# Editing a nanobody against SecB

An exposed β-strand offers backbone hydrogen bonds to any chain that lines up beside it, but that chain must also suit the surrounding side chains. This site on the protein-export chaperone SecB from Clostridium posed such a problem, with largely nonpolar strands lying beside an acidic loop.

Target sequence: MSSTSIDKKIYSNLIDGLKIQNIYLNDLKLTNVNREIKGNSLSVKLDCKLDKIRNIKEKDGILEVFPNFSIQAFSDEDVLQVAFNIDIQFYIRYNIKNLADFEKIYIDTFINQNIPLNIWPYLREIISSLSTRIGFPALVIDPFTIKR

Starting nanobody: QVQLQESGGGLVQAGGSLRLSCAASGNIFSIKHIGWYRQAPGKERELVASIKRDGSANYADSVKGRFTISRDNAKNTVYLQMNSLKPEDTAVYYCAAMPPPDRPNSVVPGDLFQYWGQGTQVTVSS

All structures and outcomes here were predicted by computer, and none was tested in the laboratory. Residues are numbered sequentially along each chain, without an antibody numbering scheme. Each trial was compared with the parent, the best design up to that point.

## Trial 1: V107F+D111W

V107F+D111W was predicted to be strongly deleterious, and the parent stayed. In the binder's CDR3 loop, V107 had nestled among target V44, L46, L139, V140 and I141, while binder D111 formed a salt bridge with target K45. The variant could not be placed reliably. Crowding of the pocket or loss of the charge pair could have been responsible.

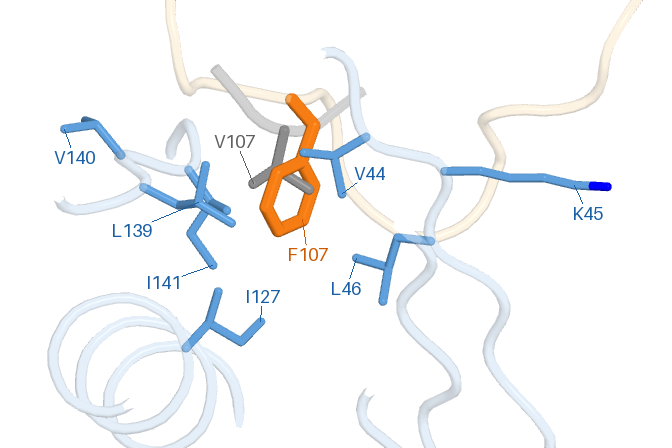
V107F is shown with target V44 to L46, I127 and L139 to I141, with the old side chain gray, the new one orange and target residues blue. The close-ups each come from a single predicted structure, whose polar contacts are dashed; the text goes by what most predictions agree on, which may be fewer bonds.

## Trial 2: D102R

D102R was predicted to be neutral and was not kept. Neither aspartate nor arginine at this CDR3 position made lasting contact with the target, which may explain why reversing the charge mattered so little.

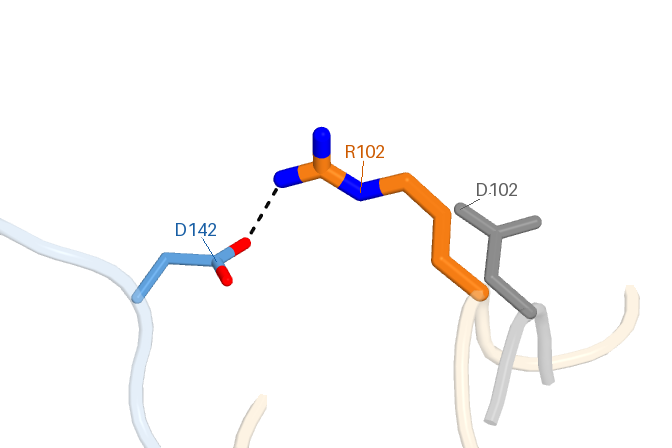
D102R is shown with target D142.

## Trial 3: H33Y+S106P

H33Y+S106P ranked far worse and was discarded. In CDR1, H33 had hydrogen-bonded to the backbone of target D76 and rested against target V79, whereas S106 in CDR3 only grazed the target. No dependable complex emerged. Tyrosine is bulkier than histidine and proline restricts the backbone, so either could have disturbed the fit.

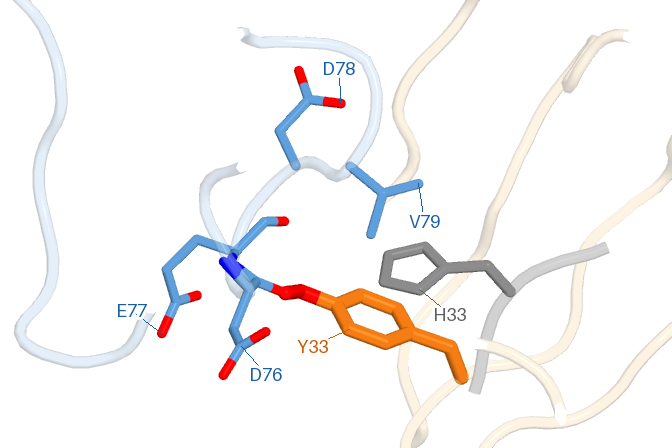
H33Y is shown with target D76, E77, D78 and V79.

## Trial 4: V108L+L112F

With V108L+L112F, the nanobody was much less likely to bind, by the model, and the parent stood. Binder V108 had paired its backbone with target V44 and L46, and binder L112 had lain against target S43, V44, K45 and F74. The variant had no convincing placement. A rigid ring may have fitted poorly at 112, although that edit was not isolated.

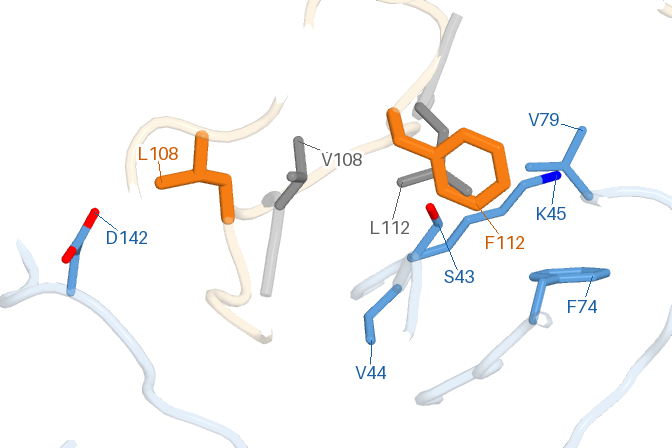
L112F and V108L are shown with target S43, V44, K45, F74, V79 and D142.

## Trial 5: V108Y

V108Y made the modelled interaction weaker and was set aside. Tyrosine preserved the backbone hydrogen bonds to target V44 and L46, but the binder's neighbouring V107 lost contact with target L139. In this parent, the larger side chain may have shifted the loop.

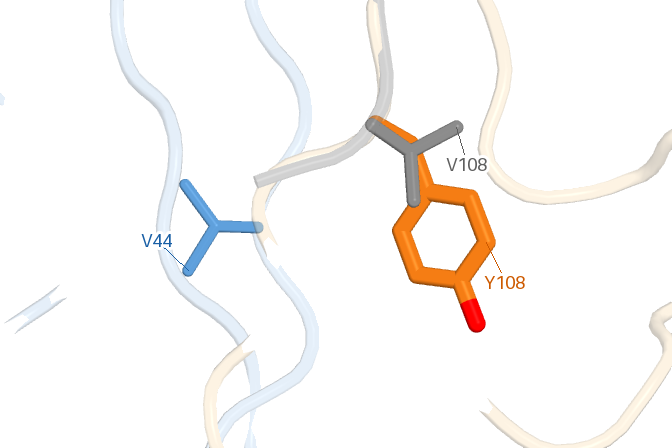
V108Y is shown with target V44.

## Trial 6: Y59K+R103N

Y59K+R103N ranked worse and was dropped. Position 59 in CDR2 only brushed target L80 with either side chain. In CDR3, asparagine gave up the salt bridge from R103 to target D142 and found no stable replacement. That loss was a plausible cost, though Y59K may have contributed.

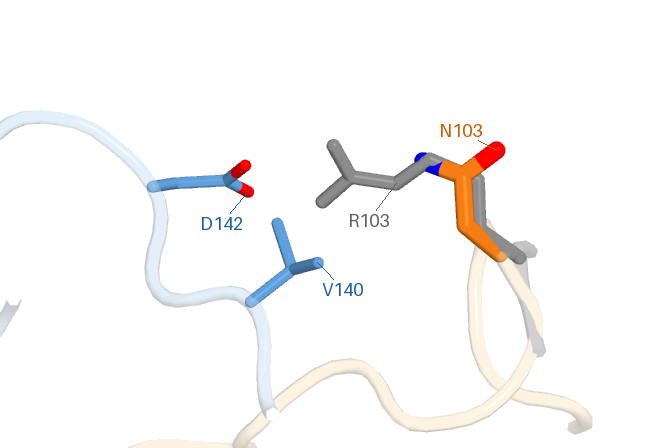
R103N is shown with target V140 and D142.

## Trial 7: K32R

K32R left the modelled interaction essentially unchanged, so lysine stayed. Arginine at this CDR1 position kept the salt bridge to target D76 and also lay against that residue. The shared positive charge appeared to matter more than the added contact.

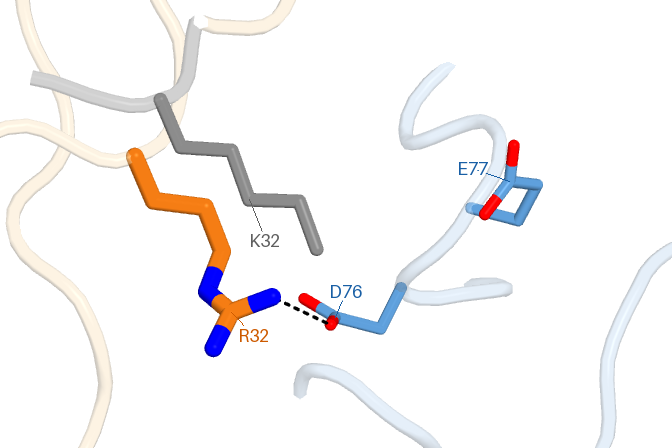
K32R is shown with target D76 and E77.

## Trial 8: N58F+V108L+L112G

N58F+V108L+L112G was predicted to be highly deleterious and was rejected. N58 in CDR2 had touched target D78, while binder V108 and L112 lay along the target strand. The model found no trustworthy arrangement for the variant. Glycine removed a nonpolar contact surface and phenylalanine put a hydrophobic ring where an acid had been the partner, but the effects could not be separated from each other or from V108L.

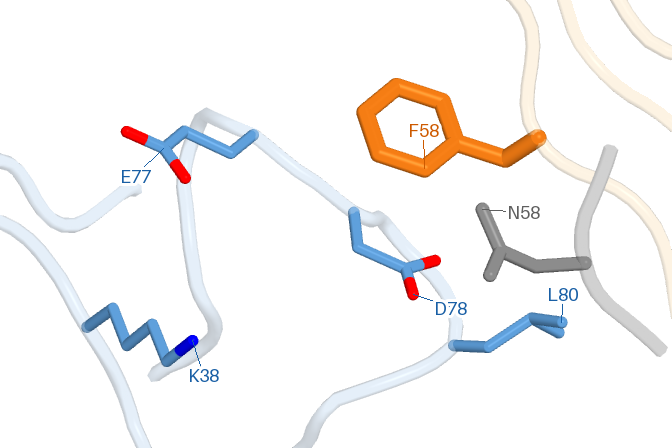
N58F is shown with target K38, E77, D78 and L80.

## Trial 9: S50D+N105V+F113H

S50D+N105V+F113H ranked far below the parent and went no further. Binder N105 had hydrogen-bonded to the backbones of target L42 and V140. Binder F113 had leaned on target V79, which S50 in CDR2 only skimmed. The variant's placement was uncertain. Possible causes included losing the asparagine amide, weakening a nonpolar contact and bringing negative charge near the acidic loop.

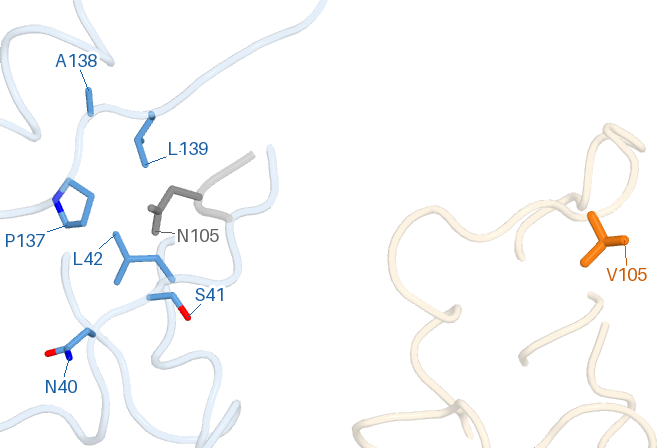
N105V is shown with target N40 to L42 and P137 to L139, with the variant laid onto the earlier design's pose.

## Trial 10: S106T

S106T was predicted to be beneficial and entered the parent. Like serine, threonine made only glancing contact with target V44 and V140, and binder V107 stopped packing against target V140. These contacts did not explain the gain. One possibility is that β-branched threonine favoured the extended backbone needed for strand pairing.

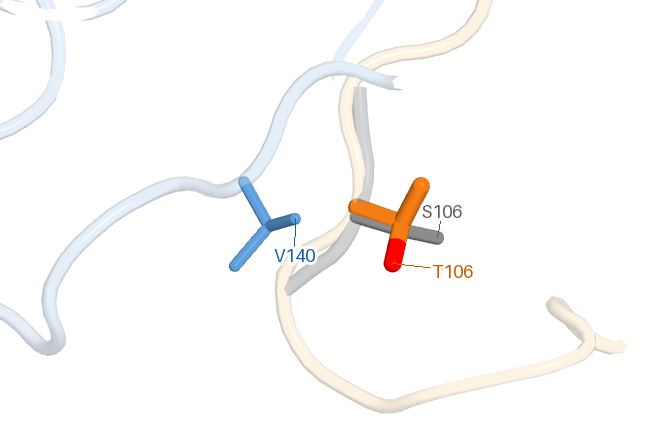
S106T is shown with target V140.

## Trial 11: R103S+V108T+P109I

R103S+V108T+P109I ranked about level with the parent and was not adopted. Serine lost the salt bridge to target D142, threonine kept the backbone pairing, and isoleucine reached target W120. Binder L112 also lost contact with target V44. Gains and losses may have cancelled, and the salt bridge appeared dispensable in this combination.

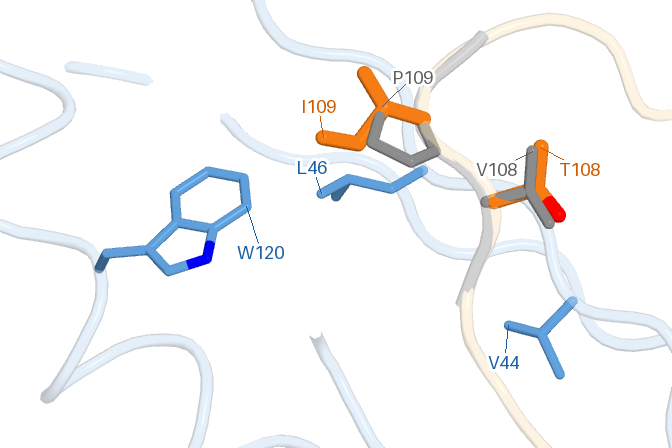
V108T and P109I are shown with target V44, L46 and W120.

## Trial 12: P101S+D102R+V108Y

P101S+D102R+V108Y made the modelled interaction stronger, and all three edits were carried forward. Binder S101 had no lasting contact, but R102 hydrogen-bonded to the backbone of target V44, and Y108 maintained the strand pairing. Elsewhere, binder N105 gained a backbone hydrogen bond with target L42, and binder L112 took over from M98 against target V79.

In an earlier parent, D102R alone had been neutral and V108Y alone deleterious. Removing the proline, or the presence of T106, may have let the loop settle differently, but no single edit could be credited.

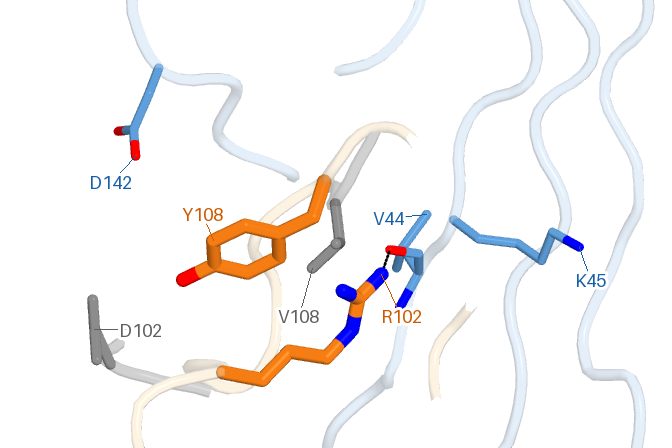
V108Y and D102R are shown with target V44, K45 and D142.

## Trial 13: R102P

R102P made the modelled interaction much weaker, so arginine remained. The hydrogen bond to target V44 disappeared, and binder M98 replaced L112 against target V79 again. Because aspartate had earlier served as well as arginine without any contact, the penalty probably reflected the altered loop, proline's backbone constraint, or both.

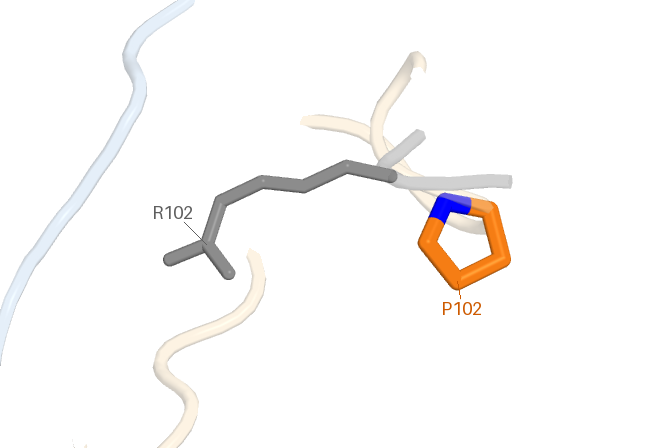
R102P is shown with the old binder laid onto the new pose and no target residue close enough to draw.

## Trial 14: K52N+P100R

With K52N+P100R, the nanobody was more likely to bind, by the model, and this variant became the parent. In CDR2, position 52 exchanged a salt bridge with target E77 for a hydrogen bond to its backbone, and binder H33 lost contact with target V79. Position 100 in CDR3 had no persistent partner before or after. Asparagine may have suited the acidic loop's shape, or P100R may have acted indirectly through charge or flexibility.

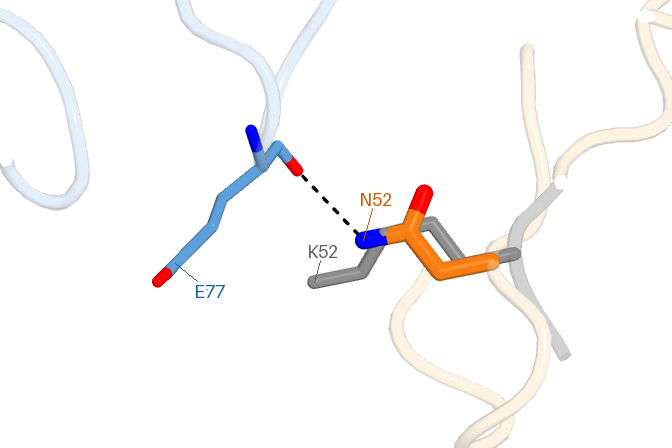
K52N is shown with target E77.

## Trial 15: K32Y+R103N+G110Y

K32Y+R103N+G110Y ranked far worse, leaving the parent in place. Binder K32 and R103 had formed salt bridges with target D76 and D142, respectively, and binder G110 had paired with the backbone of target L46. No reliable binding geometry was found. Removing both charges may have been costly, as may adding a ring where glycine had sat.

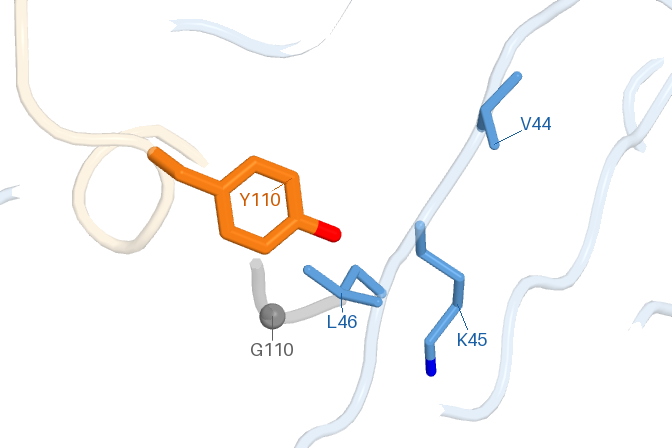
G110Y is shown with target V44, K45 and L46, with the variant laid onto the earlier design's pose.

## Trial 16: Y108F

Y108F was predicted to be neutral, and tyrosine was retained. The backbone hydrogen bonds to target V44 and L46 persisted, and the hydroxyl group appeared to contribute little.

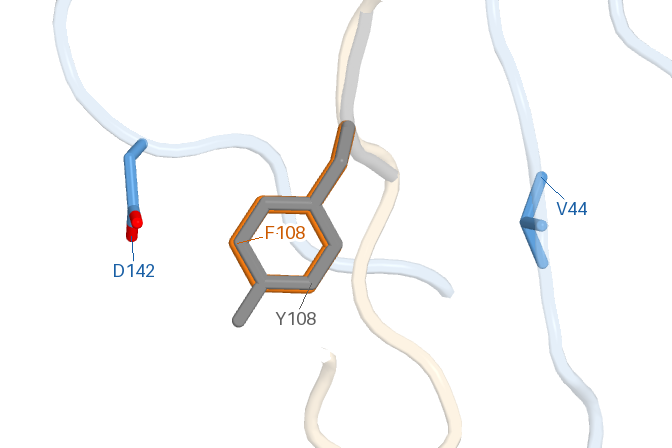
Y108F is shown with target V44 and D142.

## The final design: K52N+P100R+P101S+D102R+S106T+V108Y

The best design combined the edits of trials 10, 12 and 14. It ranked far better than the start, and its interface was predicted with confidence.

Final sequence: QVQLQESGGGLVQAGGSLRLSCAASGNIFSIKHIGWYRQAPGKERELVASINRDGSANYADSVKGRFTISRDNAKNTVYLQMNSLKPEDTAVYYCAAMPRSRRPNTVYPGDLFQYWGQGTQVTVSS

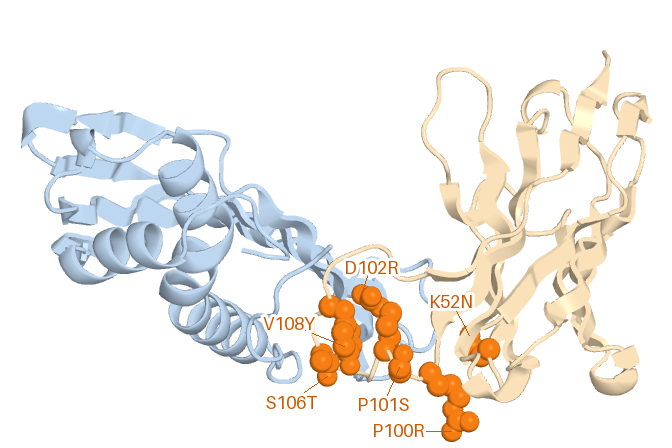
The final complex is shown with the target pale blue, the binder pale orange and the side chains that differ from the start as orange spheres.

## What this target wants from a binder

The predictions favoured a CDR3 that paired with the target's backbone, joining binder N105, V107, Y108 and G110 to target L42, V44, L46 and V140. Nonpolar side chains supported that pairing. Binder V107 sat among target V44, L46, I127, L139 and I141, binder L112 met target F74, and binder L47, L112 and F113 surrounded target V79. Threonine was preferred to serine at binder position 106, while the side chain suited to 108 appeared to depend on the surrounding loop.

Around this core, the favoured design carried polar partners. Lysine or arginine at binder position 32 met target D76, and binder R103 and D111 complemented target D142 and K45. Binder H33, N52 and N58 hydrogen-bonded to the acidic loop's backbone, and binder R102 to that of target V44.

The predictions argued most directly against proline at binder position 102. Aromatic replacements at 107, 110 or 112, glycine at 112, proline at 106 and joint removal of the charges at 32 and 103 also warrant caution, although each was tested only alongside other edits.